The target was a carrier domain-containing protein from Alphaproteobacteria.

Target sequence: MADLNESYIIDLRRALVEAICMVSAQRQEAASGNKGDTLFIGSAEVSEVLVLLLSEFVEGVPDLRTPADVRRMSDIIGKKIRLNIADIRRGRTETGARPTSSIVIRGN

Starting minibinder sequence: MSKKKRIAAIVAYTYLMEGMTEEEAEEYAEELLEKYGIDKKDPELWKIFKKALEQGGKNLVFKN

Computed backbone of the complex, before any changes:
Amino acid sequence: MADLNESYIIDLRRALVEAICMVSAQRQEAASGNKGDTLFIGSAEVSEVLVLLLSEFVEGVPDLRTPADVRRMSDIIGKKIRLNIADIRRGRTETGARPTSSIVIRGN
Amino acid sequence: MSKKKRIAAIVAYTYLMEGMTEEEAEEYAEELLEKYGIDKKDPELWKIFKKALEQGGKNLVFKN
């Protein structure tokens, strides 16, 4: 079983979050100006795009030939989503109890 | 939302979701500030980042 490149995954996730936020901000600015301290992200639209991209990459997997193969892959992905949601919820509980840390940008 | 505030919100969100160390978060913040051409010597930056961390990414509201 091939190991995933964790640093590449981290780089990709950060880039995607950044892009989602910057695109959302640009559209919000165009629609209502640069007011307020809240950025609204359309999670239904983001989810749709992410599912489409995932589907495009999964379609290219060499062993995915039949409708049964596609159904099996869909089941695997669904299980991963459930497990990831559980992990996110567990981490949110633990992070919420953490002491507050501050990010400092030095003038040097 | 200004670019400074957007960057602070992105870093605050990422810090919490990934469980970054403070050093990692500072490095990422400096990376983004450089990418978007924001002067790191701006005296208001530390206040903006502190507020974003205190809000825990609430400035990024996921709708629907």
């Amino acid at each position: 079983m091939a190991d995933l490149n964790e640093s590449y995954i981290i780089d990709l996730r950060r880039a995607l979050v950044e892009a989602i936020c910057m695109v959302s901000a640009q559209r919000q600015e165009a629609a209502s100006g640069n007011k307020g301290d809240t950025l609204f992200i359309g999670s239904a639209e983001v989810s749709e795009v992410l599912v489409l991209l995932l589907s495009e990459f999964v379609e290219g997997v060499p062993d995915l030939r039949t409708p049964a193969d596609v159904r099996r892959m869909s089941d695997i992905i669904g299980k991963k989503i459930r497990l990831n949601i559980a992990d996110i919820r567990r981490g949110r509980t633990e992070t919420g109890a953490r002491p507050t840390s501050s990010i400092v940008i030095r003038g040097n | 939302m200004s670019k400074k505030k957007r960057i602070a919100a992105i870093v605050a969100y990422t810090y919490l979701m990934e469980g970054m160390t403070e050093e990692e978060a500072e490095e990422y913040a400096e990376e983004l500030l450089e990418k978007y051409g924001i002067d790191k010597k701006d005296p208001e930056l530390w206040k903006i980042f502190k507020k974003a961390l205190e809000q825990g990414g609430k400035n990024l509201v996921f709708k629907n």

All structures and outcomes described here were computed predictions, and none was tested experimentally.

## Design 1: A52F

The A52F variant, modelled in complex with the target, was seemingly a weaker binder than the starting sequence, which remained the reference. Ala52, in the binder's third helix, had no steady target contact, and the larger phenylalanine only grazed target Asp37. The binder shifted, bringing its Leu32 against target Glu18, but its Met1 lost a backbone hydrogen bond to target Asn34 and its Tyr13 left target Val17. The added bulk apparently disturbed more than it contributed.

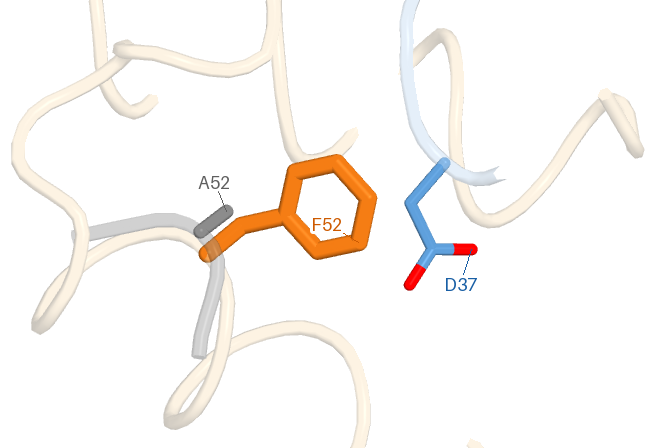
The A52F substitution, with the old side chain in gray, the new one in orange and target Asp37 in blue. Dashes in these pictures mark polar contacts in a single prediction; some don't hold up in repeat predictions, and the text doesn't count them.

## Design 2: F62N

The F62N form of the binder was predicted to grip the target less tightly than the reference. Phe62 lay in the binder's strand, which paired with a target strand, and its ring rested on target Ile41 and Ser43. The small, polar asparagine scarcely reached Ile41, and the binder moved, breaking salt bridges to target Arg13 and Asp37. The ring probably helped to seat the strand.

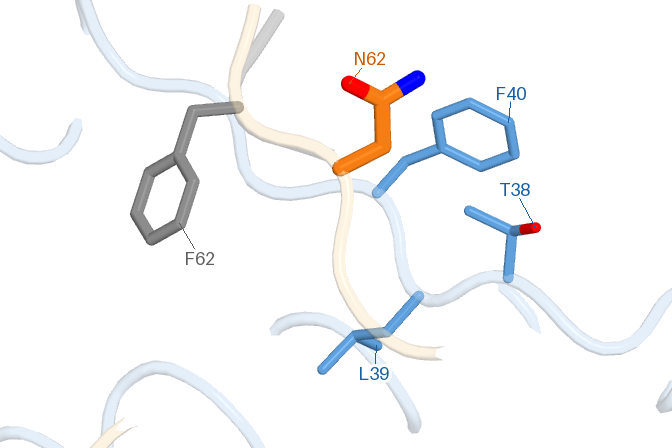
F62N near target Thr38, Leu39 and Phe40, with the old binder laid onto the new pose.

## Design 3: Y28W

The Y28W variant showed greatly reduced predicted binding to the target. Tyr28, in the binder's second helix, had lain against target Arg14. With tryptophan there, the binder could not be placed reliably. The larger ring may not have fitted, but no dependable contacts were available to confirm this.

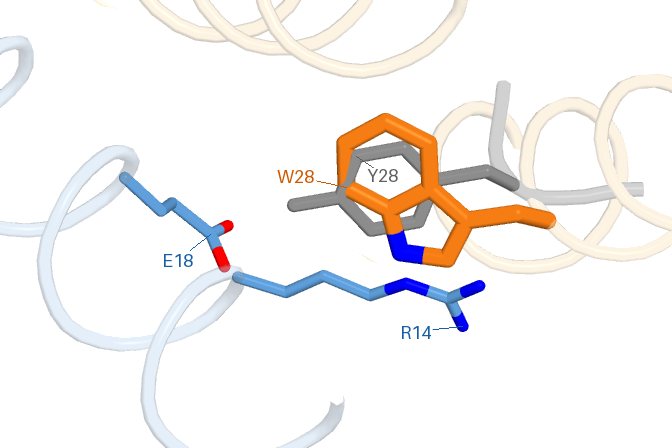
Y28W with target Arg14 and Glu18.

## Design 4: K5H

Modelled with the target, the K5H variant seemed little different as a binder, and Lys5 was retained. This lysine, in the binder's first helix, formed a salt bridge with target Asp37. Histidine, usually uncharged at neutral pH, kept the contact without the bridge, while binder Glu22 gained contact with target Ile103. The bridge therefore appeared dispensable.

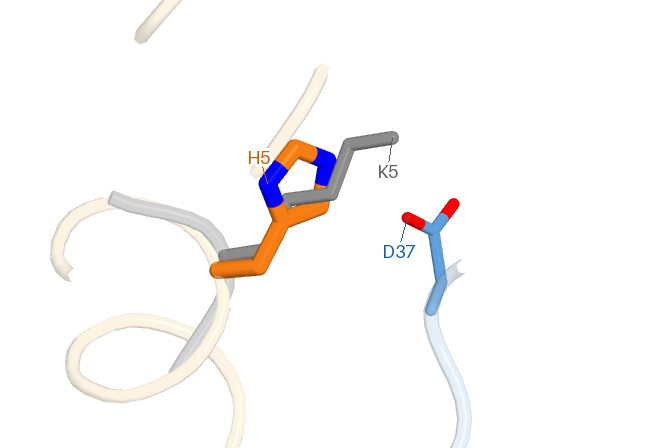
K5H beside target Asp37.

## Design 5: F62W

The F62W form was predicted to grip the target about as tightly as the reference, which stayed unchanged. Tryptophan covered target Ile41 and Ser43 as phenylalanine had. Set against the asparagine result, this suggested that a broad aromatic surface suited this strand position, although enlarging it offered no clear advantage.

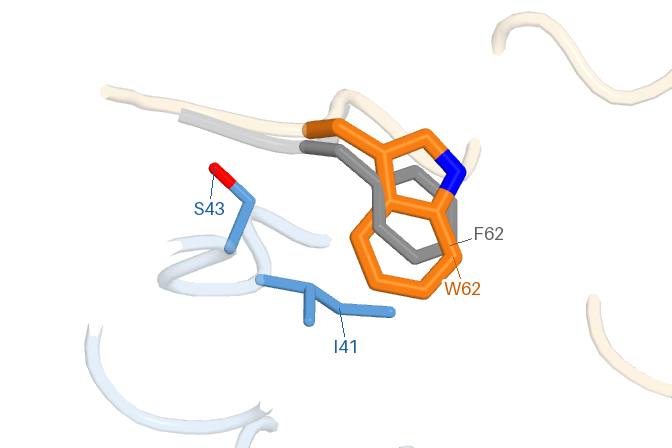
F62W with target Ile41 and Ser43.

## Design 6: R6V+A52F

The R6V+A52F variant showed improved predicted binding and became the reference. In the binder's first helix, Arg6 had contacted target Met22 and Ala25 and formed a salt bridge with Glu29. Valine gave up the bridge, kept the other contacts and added target Cys21, a largely nonpolar setting that plausibly suited a compact hydrophobic side chain. As the pose shifted, binder Phe52 settled against target Asp37, and binder Asn64 formed a hydrogen bond with target Ser43.

Because A52F alone had been unfavorable, R6V evidently helped when Phe52 was present. Whether Phe52 contributed in return was unresolved, since R6V was never examined alone.

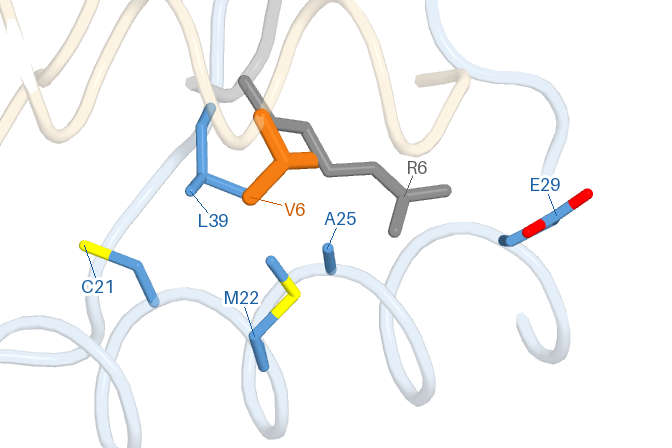
R6V among target Cys21, Met22, Ala25, Glu29 and Leu39.

## Design 7: I10N

The I10N variant, modelled in the complex, appeared to be a far weaker binder than the new reference. Ile10, one helical turn from Val6 in the binder, had rested against target Glu18 and Cys21. Asparagine left no trustworthy binding arrangement, plausibly because a polar amide could not replace the hydrocarbon surface between the helices.

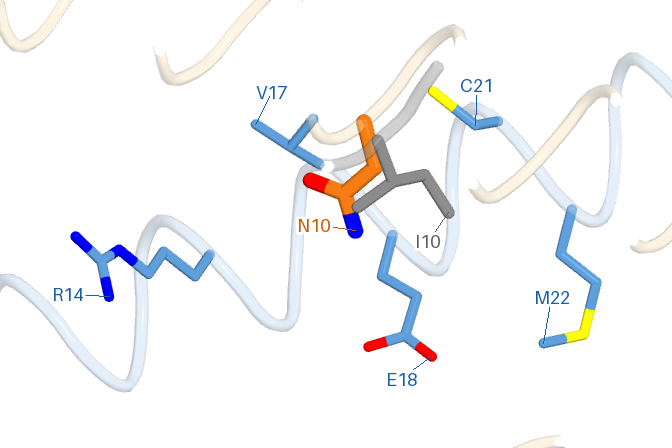
I10N with target Arg14, Val17, Glu18, Cys21 and Met22.

## Design 8: F62I

The F62I form was expected to hold the target less tightly and was set aside. Binder residue 62 exchanged its packing against target Ile41 for a backbone hydrogen bond with target Val104, and nearby binder Leu60 lost contact with target Cys21. Gains elsewhere did not compensate. Hydrophobicity alone thus seemed insufficient at a position that had accepted both flat aromatic side chains.

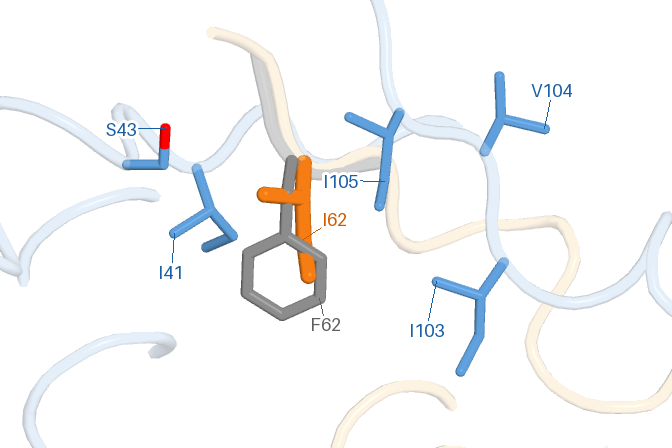
F62I with target Ile41, Ser43, Ile103, Val104 and Ile105.

## Design 9: I10R+L60K

The I10R+L60K variant showed sharply reduced computed binding. Binder Ile10 and the strand residue Leu60 had both contacted target Cys21, with Leu60 also covering target Leu39 and Ile41. The variant adopted a different pose, in which its Arg10 had no stable partner and its Lys60 merely brushed target Arg98. Burying charge in this hydrophobic region was probably too costly, although the two effects could not be separated.

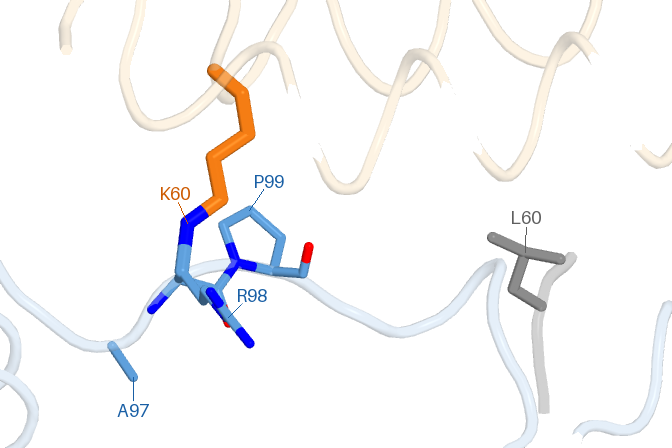
L60K near target Ala97, Arg98 and Pro99, with the old binder superimposed on the new pose.

## Design 10: L32Q+F52Y

In the modelled complex, the L32Q+F52Y variant was seemingly a much weaker binder. Residue 32, in the binder's second helix, only skimmed target Glu18 as either leucine or glutamine. Binder Tyr52 replaced packing against target Asp37 with a hydrogen bond to its backbone, while binder Asn59 lost its own bond to that backbone. Binder Val6 also left target Cys21. The new hydrogen bond may simply have displaced an existing one, but neither substitution could be blamed individually.

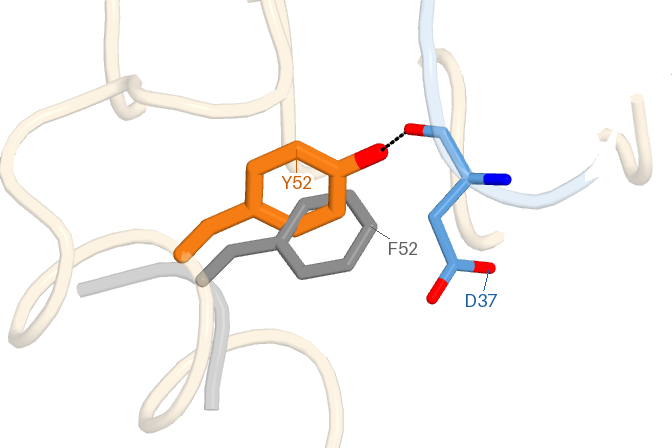
F52Y beside target Asp37.

## Design 11: E18Q+L60P

The E18Q+L60P form was predicted to grip the target far less tightly. The binder's Glu18, in its first helix, had formed a salt bridge with target Arg14, whereas neutral glutamine hydrogen-bonded to target Thr100 in a shifted pose. Binder Pro60 retained only a glancing contact with target Leu39, losing Cys21 and Ile41. Proline restricts the backbone and generally suits strands poorly, so strand distortion, charge loss or both could have been responsible.

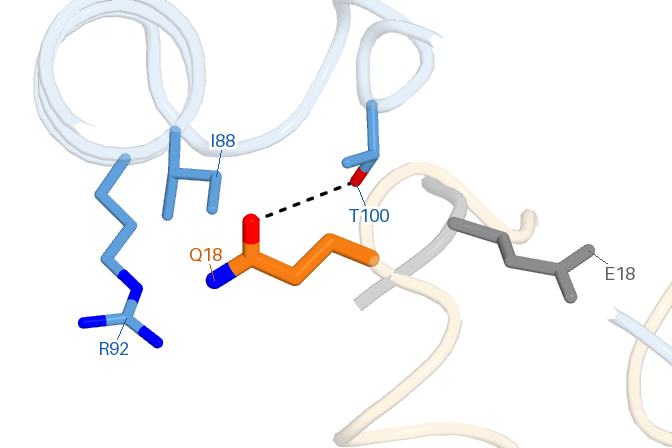
E18Q with target Ile88, Arg92 and Thr100, with the old binder laid onto the new pose.

## Design 12: M1N+F62V

The M1N+F62V variant showed greatly reduced predicted binding. Met1, at the binder's amino terminus, had stretched across target Asp37, Thr38 and Leu39, but asparagine made no lasting contact. Binder Val62 met target Ile105 instead of Ile41, and binder Leu60 left target Cys21 as the pose moved. Both substitutions removed packing along the same target segment, so either could have contributed.

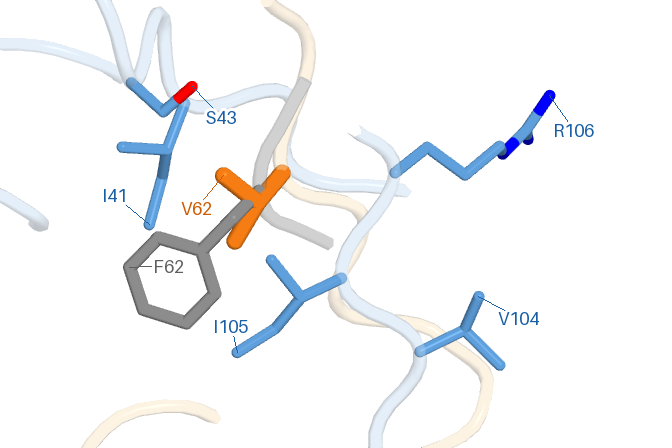
F62V with target Ile41, Ser43, Val104, Ile105 and Arg106.

## Design 13: I10V+F62R

The I10V+F62R variant, modelled with the target, appeared to be a far weaker binder. Binder Val10 preserved the contacts with target Glu18 and Cys21. Binder Arg62, however, lost the packing against target Ile41 and placed its positive charge near target Arg92. This made F62R the likelier cause, although a cost from shortening residue 10 was not excluded.

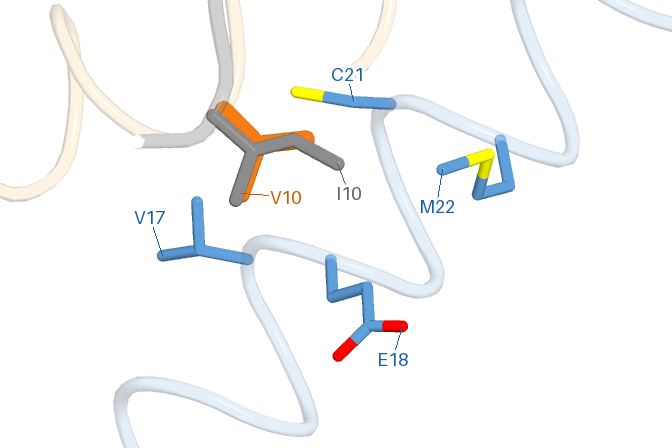
I10V with target Val17, Glu18, Cys21 and Met22.

## Design 14: L16V

The L16V form was predicted to grip the target more tightly, and the substitution joined R6V+A52F in the reference. Leu16, in the binder's first helix, had leaned on target Arg98, whereas valine hardly reached target Thr95. These local contacts did not explain the gain. Elsewhere, binder Glu22 came to lie against target Ile103 and Val104 and hydrogen-bonded to the Val104 backbone. The smaller side chain may have acted indirectly, letting the second helix engage the target's carboxy-terminal loop.

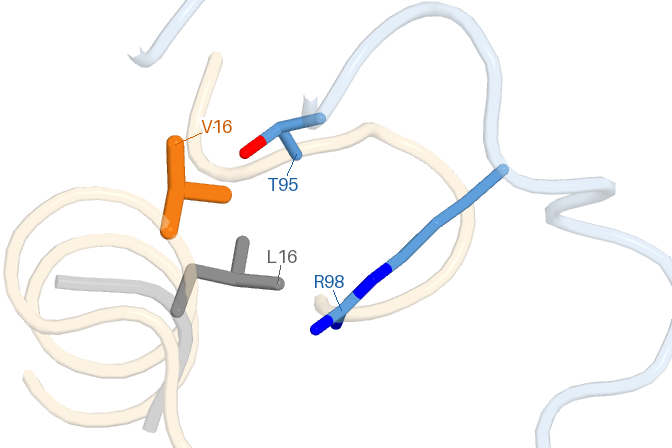
L16V with target Thr95 and Arg98.

## Design 15: M1N+E22M

The M1N+E22M variant showed reduced predicted binding relative to the updated reference. Neither new residue held a steady target contact. Replacing binder Met1 removed a backbone hydrogen bond to target Asn34 and packing across Asp37 to Leu39, while replacing binder Glu22 removed the interactions with target Ile103 and Val104. The binder shifted, and its Glu26 lost a salt bridge to target Arg106. Two separate attachments seemed to have loosened, with unknown shares in the outcome.

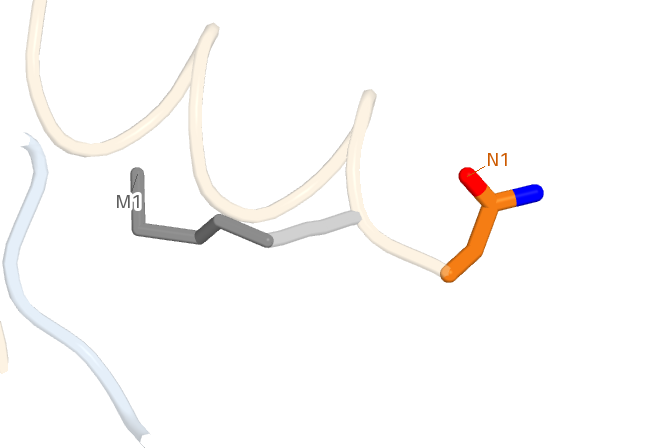
M1N with the old binder laid onto the new pose and no target residue near enough to draw.

## Design 16: E18D

The E18D variant, modelled in complex with the target, was seemingly much the same as a binder and was not carried forward. Although shorter than glutamate, binder Asp18 maintained the salt bridges to target Arg13 and Arg14, and binder Thr14 gained contact with the latter. Negative charge appeared to matter more here than exact reach.

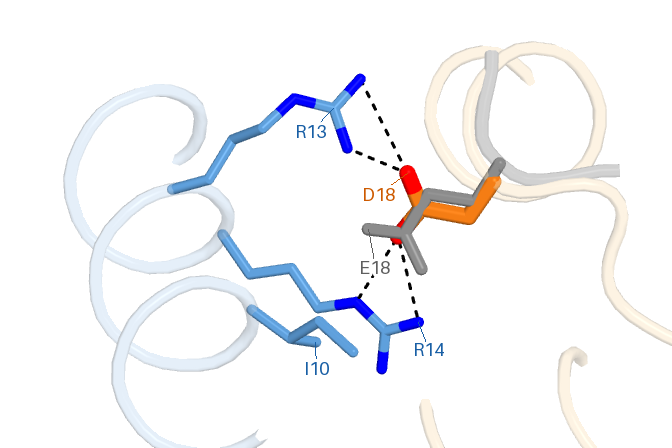
E18D with target Ile10, Arg13 and Arg14.

## What the target favored

The best sequence overall was design 14, carrying R6V+L16V+A52F. It had a confidently modelled interface and was predicted to bind far better than the start.

Final sequence: MSKKKVIAAIVAYTYVMEGMTEEEAEEYAEELLEKYGIDKKDPELWKIFKKFLEQGGKNLVFKN

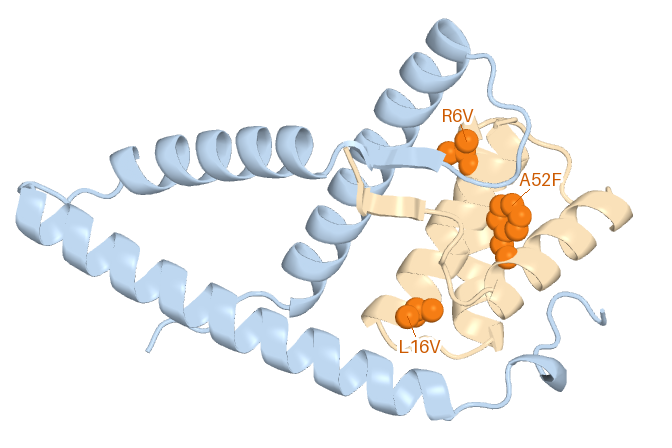
The final complex, with the target in pale blue, the binder in pale orange and the side chains changed by R6V+L16V+A52F as orange spheres.

The predictions favored a hydrophobic center, with binder Val6, Ile10 and Leu60 gathered around target Cys21, beside a binder strand paired with the backbone of target Leu39 and Ile41. Binder position 62 was best served by an aromatic ring, either phenylalanine or tryptophan. Valine was preferred to leucine at position 16, and Phe52 was favored only in the company of Val6.

Around this center, the models supported keeping binder Tyr28 against target Arg14 and an acidic residue at binder position 18 facing target Arg13 and Arg14. Binder Met1 and Glu22 also appeared worth retaining, on the evidence of paired substitutions, whereas position 5 accepted lysine or histidine.

The predictions argued against asparagine at binder position 10, tryptophan at 28 and the nonaromatic residues tried at 62. Less certainly, because each came with another substitution, they disfavored arginine at 10, lysine or proline at 60, glutamine at 18 or 32, and tyrosine at 52.